The target is an HTH LytTR-type domain-containing protein from Paenibacillus.

Target sequence: MALLSVTKDVGGKSGITNIEIGDILMLSYSKSIDRVLVHTAETIYYTIGTLTFWNEVLNNSGHNFSLVDRSNSLNLDKVVILDPTFKVAYFESNITPKSKRCIIAGYRFNEVKKSLNLINPGISIQEGY

Starting binder sequence: MSLRDRYAQKVDRNFPDNSRHRLLGWIFVDAVVDAGGSSRALRYEARRFTRRYPKYAGVVDRLVEILQ

Computed backbone of the complex, before any changes:
């Protein structure tokens, strides 16, 4: 069980919260608040730094994250559906307007799909369901 | 009701029979709302989506009409 120390708010006023790294769906970077957003199924947490730094840290800690564009790092182990038309990853099978989604850069898509097939062979590669 | 919810409902109502167009609409709504939800954000994201999904340029044009 591997934990990551994050905050529940941008300013850190709630203090430290420890989350399981295996629960992280994706990381994103927000320029406006200068924070890395740590996305889980339940909520978003915050940490400082860069996506490149956290991507290296998590991968050197035995996890499978991919920098899928300049603003997103995707946990390849958590993907359920990959949509090749819109180049989006989903983390659940019943997609609604509120479903968490990860945008993948067009030039990265084929590499990301290849990595997913190797690491997470059970994913559905389909048109967004 | 949030702006995101209102926009998502407009997408649902205007694309009742085409789930792929509706899904693109949901992705587009997220982008517009995340960019601030203004008329400027709407037009900016429309250009980006047309470049990213050129086969869906007509759908993007319709999305702009629905949301402006």
């Amino acid at each position: 069980m591997a934990l990551l120390s994050v905050t529940k708010d941008v300013g850190g006023k709630s203090g430290i919260t420890n989350i399981e790294i295996g629960d992280i769906l994706m990381l994103s970077y927000s320029k406006s608040i200068d924070r890395v957003l740590v996305h889980t199924a339940e909520t978003i947490y915050y940490t400082i730094g860069t996506l490149t730094f956290w991507n290296e840290v998590l991968n050197n800690s035995g996890h499978n994250f991919s920098l899928v564009d300049r603003s997103n790092s995707l946990n390849l182990d958590k993907v359920v559906i990959l949509d090749p038309t819109f180049k989006v990853a989903y983390f659940e099978s019943n997609i609604t307007p509120k479903s968490k989604r990860c945008i993948i850069a067009g030039y990265r898509f084929n590499e990301v799909k290849k990595s997913l097939n190797l690491i997470n062979p059970g994913i559905s590669i389909q048109e967004g369901y | 009701m949030s702006l995101r919810d209102r926009y998502a409902q407009k997408v649902d109502r205007n694309f009742p029979d085409n789930s792929r167009h509706r899904l693109l609409g949901w992705i587009f709504v997220d982008a517009v709302v995340d960019a601030g939800g203004s008329s400027r954000a709407l037009r900016y994201e429309a250009r980006r989506f047309t470049r990213r999904y050129p086969k869906y340029a007509g759908v993007v044009d319709r999305l702009v009409e629905i949301l402006q």

All structures and effects on binding described here are computed, not measured.

## Step 1: Positions 20, 24 and 52

After Arg20Lys, Leu24Phe and Arg52Lys, predicted binding deteriorates sharply against the parent, meaning the best design so far, here the starting binder. Lys20 keeps arginine's salt bridge to target Glu127 but loses the one to Asp83, and Lys52 gives up a hydrogen bond to the backbone of target Ile104. Phe24 rests against target Phe86, as leucine did. Any of the edits could be responsible, and none is kept.

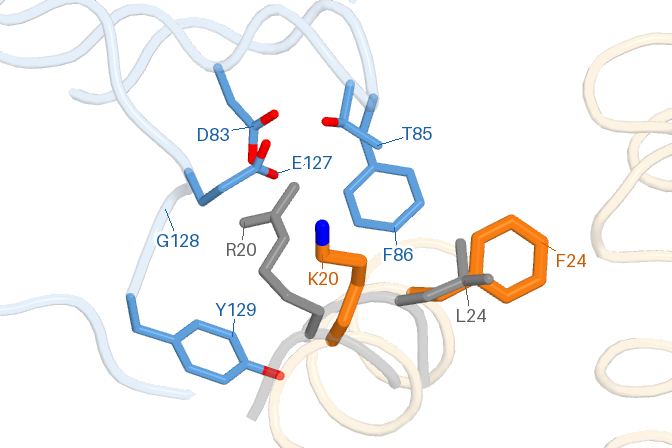
Arg20Lys and Leu24Phe near target Asp83, Phe86 and Glu127, with old side chains gray, new ones orange and target residues blue. These views use one predicted model apiece and draw its polar contacts as dashes; the discussion ignores those that don't recur across predictions.

## Step 2: Positions 19, 23 and 52

Introducing Ser19Gly, Leu23Phe and Arg52Tyr is predicted to lower binding greatly, so the parent stays. Phe23 reaches beyond target Phe86 to Tyr90, Ile95, Gly128 and Tyr129, but binder Arg20 trades its link with Asp83 for contact with Tyr129. Tyr52 leans on target Ile103 without the bond to Ile104. Gly19 barely reaches the target, and glycine may also loosen the binder's second helix. A wider footprint evidently guarantees nothing.

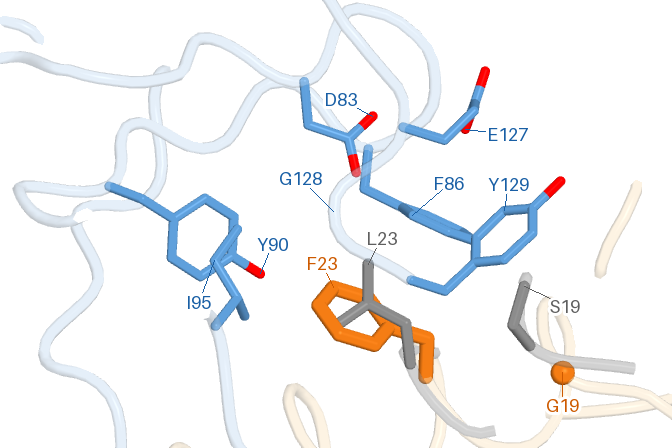
Leu23Phe and Ser19Gly with target Phe86, Tyr90, Ile95 and Tyr129.

## Step 3: Positions 8 and 27

The binder bearing Ala8Tyr and Ile27Leu outperforms the parent in the prediction. On the first helix, alanine only grazed target Pro97, whereas Tyr8 lies against it and hydrogen bonds to Arg101. On the second, Leu27 extends isoleucine's contact with target Phe86 to Val88 and Ile103, suggesting that branching farther from the backbone suits this hydrophobic patch. Binder Asp5 also gains a salt bridge to target Lys98, while binder Leu23 eases off Phe86. Neither edit can take sole credit, and both go into the new parent.

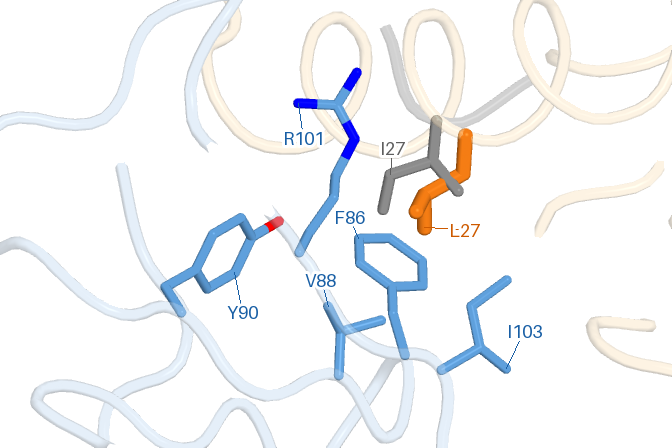
Ile27Leu among target Phe86, Val88 and Ile103.

## Step 4: Positions 19 and 23

The Ser19Asp, Leu23Ala variant's affinity is estimated to be far lower than the parent's, and it is dropped. Both positions had only marginal contacts, but alanine retreats from most of the target residues around Leu23. Binder Trp26 loses target Ile95 and Thr96, and binder Tyr8 loses its bond to Arg101. Leu23 may therefore be filling space that supports its neighbours, though Asp19 could contribute too.

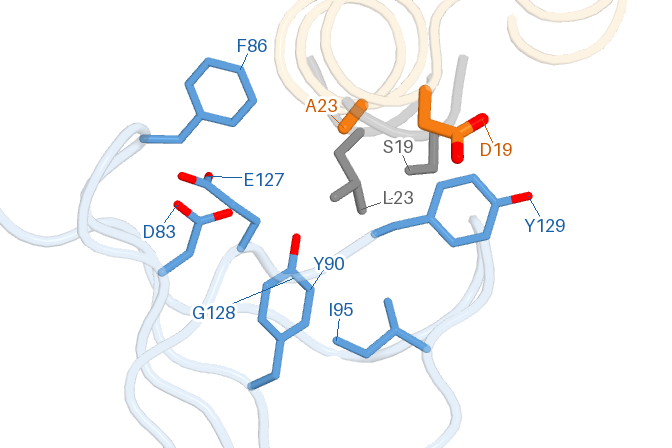
Leu23Ala and Ser19Asp near target Phe86, Tyr90, Ile95 and Tyr129.

## Step 5: Positions 19 and 26

In the Ser19Arg, Trp26Tyr variant, the modelled interaction is much weakened. Arg19 gains contact with target Tyr129, but where tryptophan covered the target's Ile95, Thr96 and Pro97, tyrosine reaches only Pro97. The salt bridge from binder Asp5 to target Lys98 also goes. A single ring may be too small to span this loop, and the parent stands.

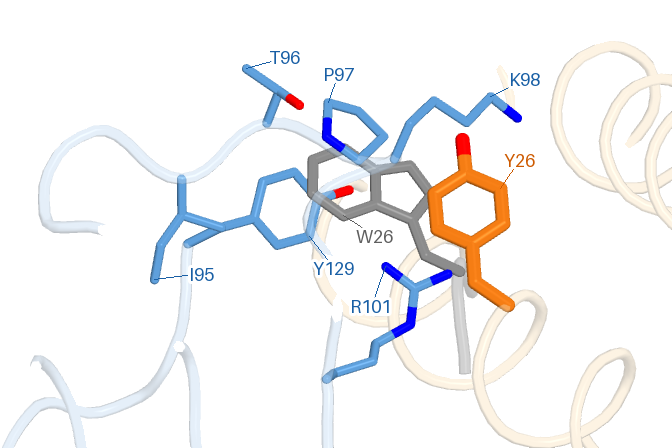
Trp26Tyr beside target Ile95, Thr96 and Pro97.

## Step 6: Positions 18, 24 and 53

Computed binding after Asn18Ile, Leu24Phe and Tyr53Leu deteriorates severely. Leu53, in a binder loop, still touches target Phe86 but has no hydroxyl to replace tyrosine's hydrogen bond to its backbone. Phe24 stays on Phe86, and Ile18 picks up target Pro97 and Tyr129. The binder shifts on the target, and its Asp5 and Tyr8 lose their partners. The new hydrophobic contacts apparently do not compensate, and the edits are discarded.

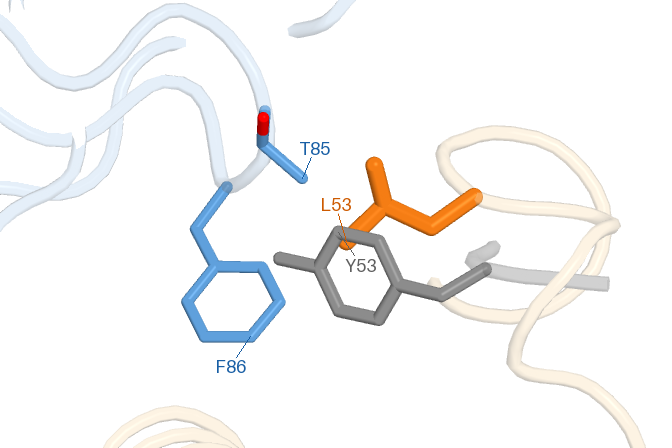
Tyr53Leu next to target Thr85 and Phe86.

## Step 7: Positions 8 and 23

Introducing Tyr8Phe and Leu23Glu is expected to leave binding about intact. Phe8 keeps target Pro97 but cannot hydrogen bond to Arg101. Glu23 lies against target Phe86 and Tyr129, bonding to Tyr90 and the Tyr129 backbone, although its charge comes close to the like charge of Asp83. Gains and losses may cancel, or the hydroxyl at position 8 may matter little. The parent is retained.

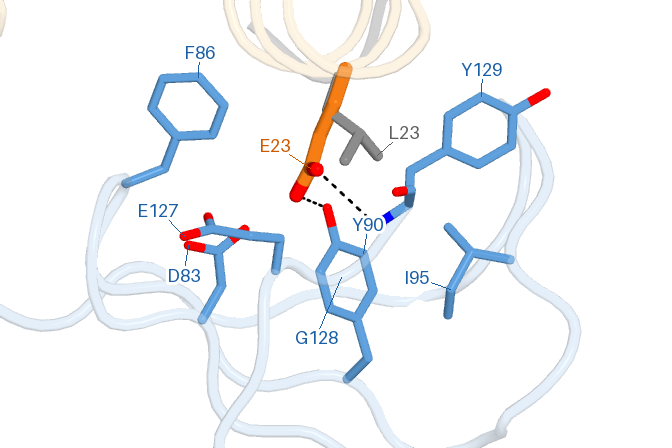
Leu23Glu with target Asp83, Phe86, Tyr90 and Tyr129.

## Step 8: Positions 8, 20 and 23

The binder bearing Tyr8Lys, Arg20Lys and Leu23Ile is predicted to perform like the parent, and does not replace it. Lys8 lies along target Pro97 and bonds to its backbone, despite the nearby positive Arg101. Ile23 meets target Phe86, Gly128 and Tyr129. Lys20 keeps only Phe86, giving up the salt bridges to target Asp83 and Glu127. Those bridges thus look dispensable, which points suspicion in step 1 toward Phe24 or Lys52.

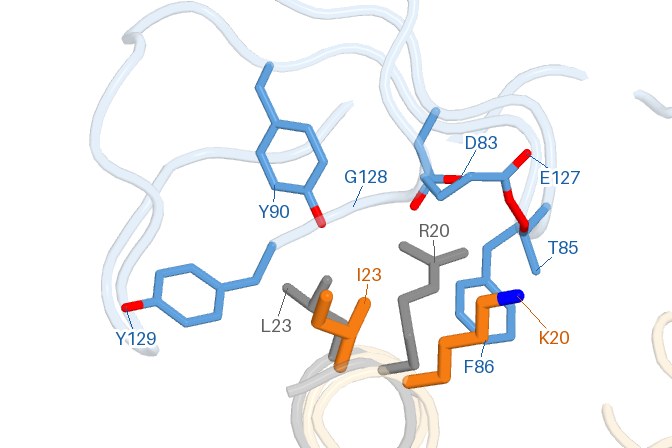
Arg20Lys and Leu23Ile near target Asp83, Phe86, Glu127 and Tyr129.

## Step 9: Positions 8, 30 and 53

With Tyr8Asp, Asp30Glu and Tyr53Leu, estimated affinity is far below the parent's, and the edits are dropped. The binder cannot be placed reliably, so only the old contacts can be read. Tyr8 and Asp30 both engaged target Arg101, the latter by a salt bridge that may depend on side-chain length, and Tyr53 held Phe86. Leu53 has now accompanied a large loss twice, though never alone.

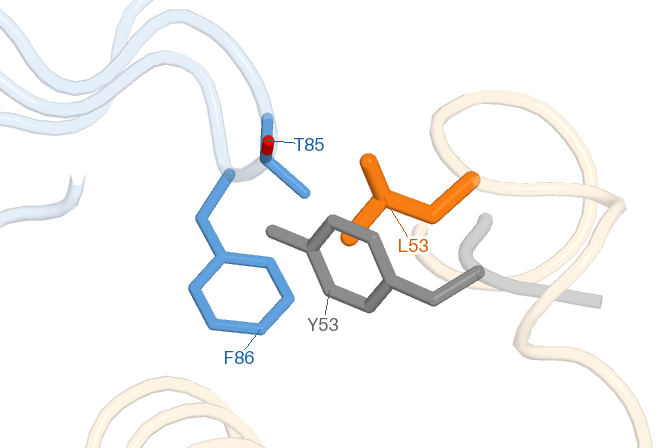
Tyr53Leu at target Thr85 and Phe86.

## Step 10: Positions 26 and 38

In the Trp26Tyr, Ser38Asp variant, the predicted interaction is greatly weakened, and the parent stays. Binder position 38 is in a loop with no lasting target contact before or after. Tyr26 again keeps only target Pro97, and the bridge from binder Asp5 to target Lys98 again disappears. This repeat of step 5, with a different companion edit, makes the loss of tryptophan the likely cause.

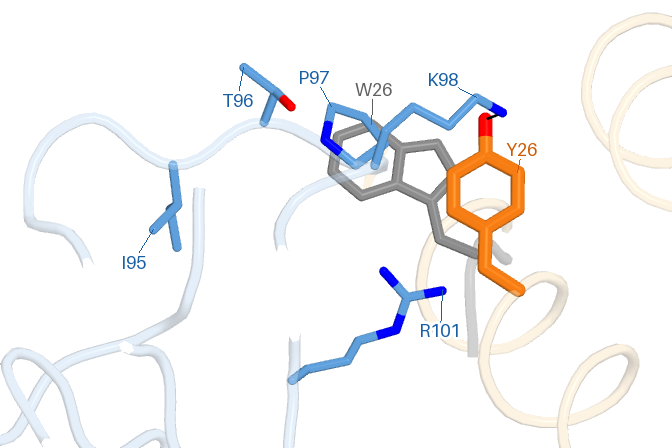
Trp26Tyr near target Ile95, Thr96, Pro97 and Lys98.

## Step 11: Positions 5, 26 and 53

Binding after Asp5Gln, Trp26Phe and Tyr53Pro is predicted to deteriorate drastically, and no trustworthy complex emerges. Each edit removes something the parent uses: the charge facing target Lys98, the broad ring over Ile95 to Pro97, and the hydrogen bond to Phe86. Proline also constrains the binder's backbone. The effects cannot be separated, and nothing carries forward.

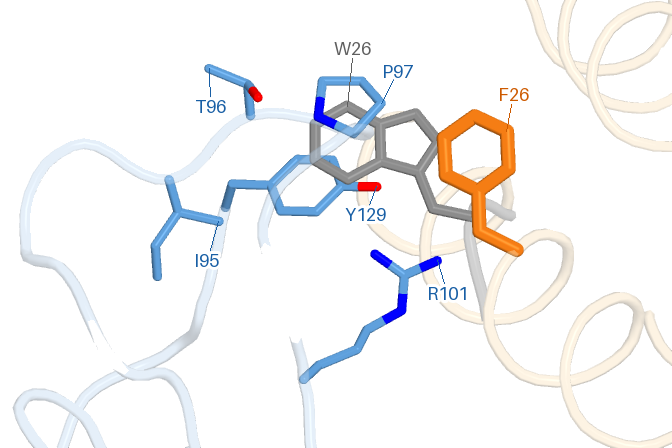
Trp26Phe beside target Ile95, Thr96 and Pro97.

## Step 12: Positions 26 and 27

Introducing Trp26Arg and Leu27Phe is computed to lower binding steeply, so both are set aside. The binder's placement is too uncertain to assign new contacts. Arginine would replace tryptophan's flat surface with a flexible positive chain near target Arg101, and phenylalanine may crowd the space leucine fills among target Phe86, Val88 and Ile103. Either could be enough.

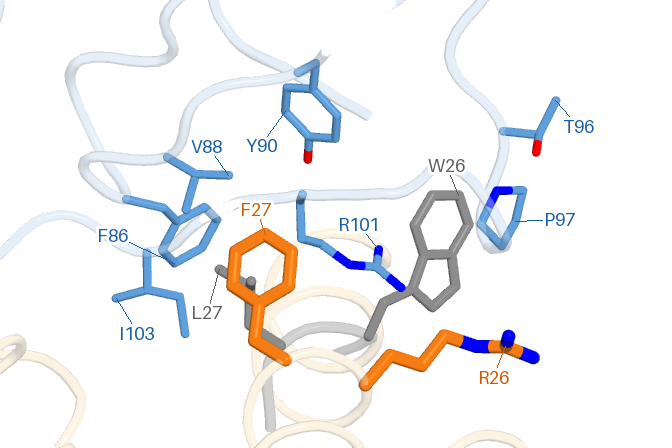
Leu27Phe and Trp26Arg with target Phe86, Val88, Pro97, Arg101 and Ile103.

## Step 13: Positions 16, 19 and 20

The binder bearing Pro16Ala, Ser19Glu and Arg20Gln outperforms the parent in the model, and all three edits carry forward. Neither Ala16 nor Glu19 holds a steady contact with the target. Gln20 keeps target Phe86 but gives up arginine's links to Asp83 and the stretch from Glu127 to Tyr129, while binder Leu23 settles against Phe86 and Tyr129. The contacts do not readily explain the gain. Better seating of Leu23, or a more favorable loop leading into the second helix, is possible.

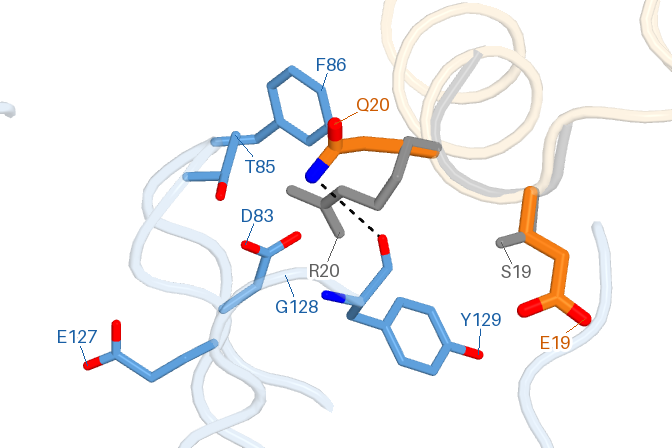
Arg20Gln and Ser19Glu near target Asp83, Phe86, Glu127 and Tyr129.

## Step 14: Positions 7 and 50

The Tyr7Phe, Thr50Ser variant's affinity is estimated to be close to that of the parent, which is kept. These conservative edits sit on the binder's first and third helices, and neither position engages the target consistently before or after. Binder Gln20 gains a hydrogen bond to target Thr85, with no evident benefit.

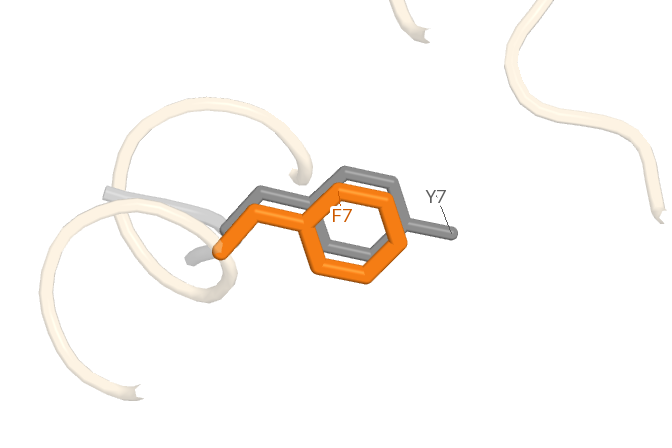
Tyr7Phe, with no target residue close enough to be drawn.

## Step 15: Positions 23 and 27

In the Leu23Ile, Leu27Gln variant, the computed interaction is much weakened, and the edits are discarded. Ile23 keeps leucine's contacts with target Phe86 and Tyr129, and was tolerated in step 8. Gln27, however, leaves target Phe86, Val88 and Ile103 for Arg101, while binder Tyr8 moves its hydrogen bond from Arg101 to the Pro97 backbone. A polar amide facing a hydrophobic patch is the likelier problem.

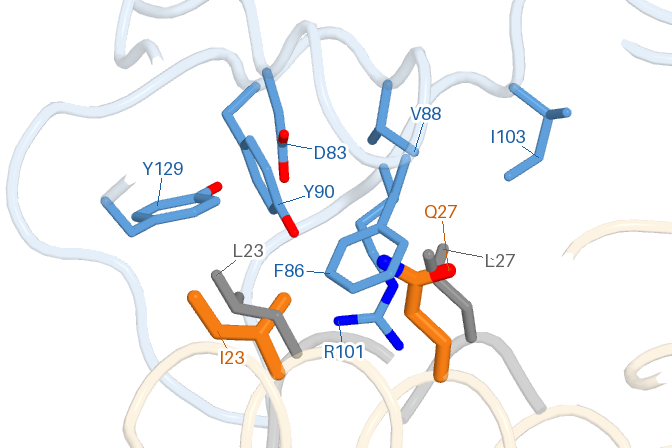
Leu23Ile and Leu27Gln with target Phe86, Val88, Arg101, Ile103 and Tyr129.

## Step 16: Positions 5 and 23

Predicted binding after Asp5Ala and Leu23Asn deteriorates heavily, with no dependable binding mode, and the parent remains. Alanine cannot pair with target Lys98, though step 8 lost that bridge without an overall penalty. Asparagine is short and polar, and may cover target Phe86 and Tyr129 poorly. Polarity alone is an unlikely explanation, since the longer glutamate was accommodated in step 7.

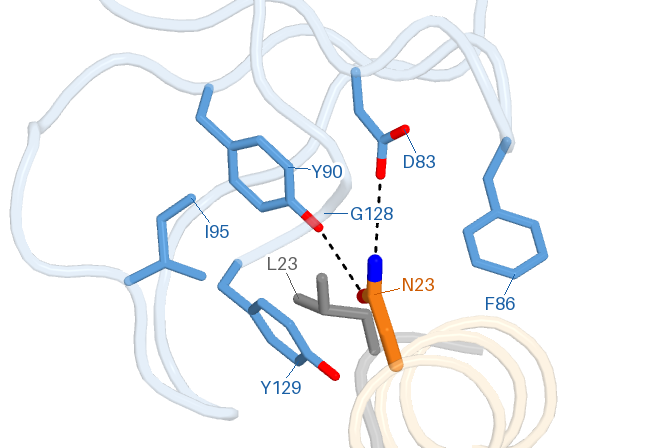
Leu23Asn near target Phe86, Tyr90 and Tyr129.

## Step 17: Positions 20 and 27

Introducing Gln20Glu and Leu27Tyr is predicted to lower binding, and neither is kept. Tyr27 retains target Phe86 and Val88, adds Arg101 and hydrogen bonds to Tyr90, but loses Ile103. Binder Leu23 comes off Phe86 and binder Tyr8 loses its bond to Arg101, suggesting that the larger ring displaces its neighbours. Glu20 touches target Phe86 and Tyr129 but also brings negative charge to a position near Asp83.

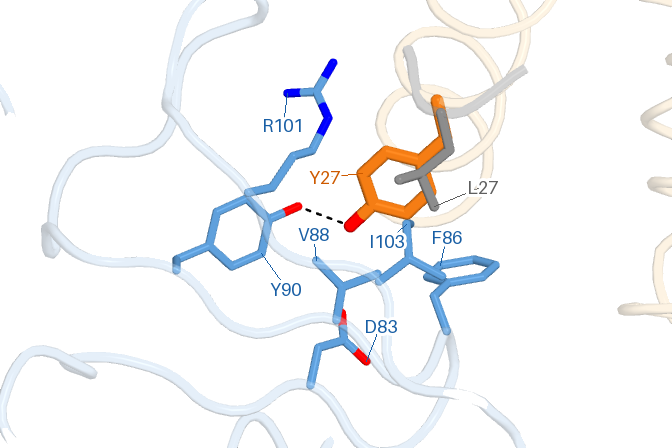
Leu27Tyr among target Phe86, Val88, Tyr90, Arg101 and Ile103.

## What the target wants

The best design comes from step 13 and carries Ala8Tyr, Pro16Ala, Ser19Glu, Arg20Gln and Ile27Leu. It is predicted to bind far better than the starting binder, with a confidently modelled interface.

Final binder sequence: MSLRDRYYQKVDRNFADNEQHRLLGWLFVDAVVDAGGSSRALRYEARRFTRRYPKYAGVVDRLVEILQ

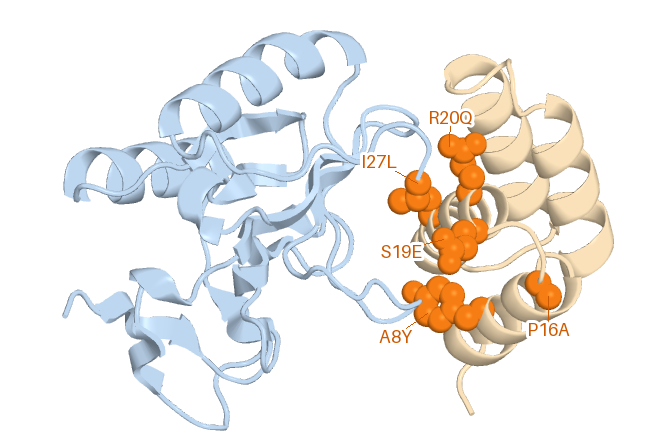
The final complex, with the target pale blue, the binder pale orange and side chains that differ from the start as orange spheres.

The predictions favor a largely hydrophobic enclosure of target Phe86, formed by binder positions 20, 23, 24, 27, 53 and 56. Leucine suits position 27, where it also reaches target Val88 and Ile103, and tyrosine suits 53, where it bonds to the Phe86 backbone. Beside this cluster, they favor tryptophan at 26 to span the target's loop from Ile95 to Pro97.

Around that core, the best design pairs Asp30 with target Arg101 and Asp5 with Lys98, and bonds Arg52 to the Ile104 backbone, though none of these was tested alone. Position 8 accepts tyrosine, phenylalanine or lysine against target Pro97. Position 23 seems to need moderate bulk, as in leucine, isoleucine or glutamate, and neutral glutamine serves at 20 without any salt bridge.

The predictions argue against replacing Trp26 or Tyr53, putting alanine or asparagine at 23, making 27 polar, or placing phenylalanine at 23, 24 or 27. Since these edits all came with others, the firmest warnings are those that recur, above all the loss of Trp26.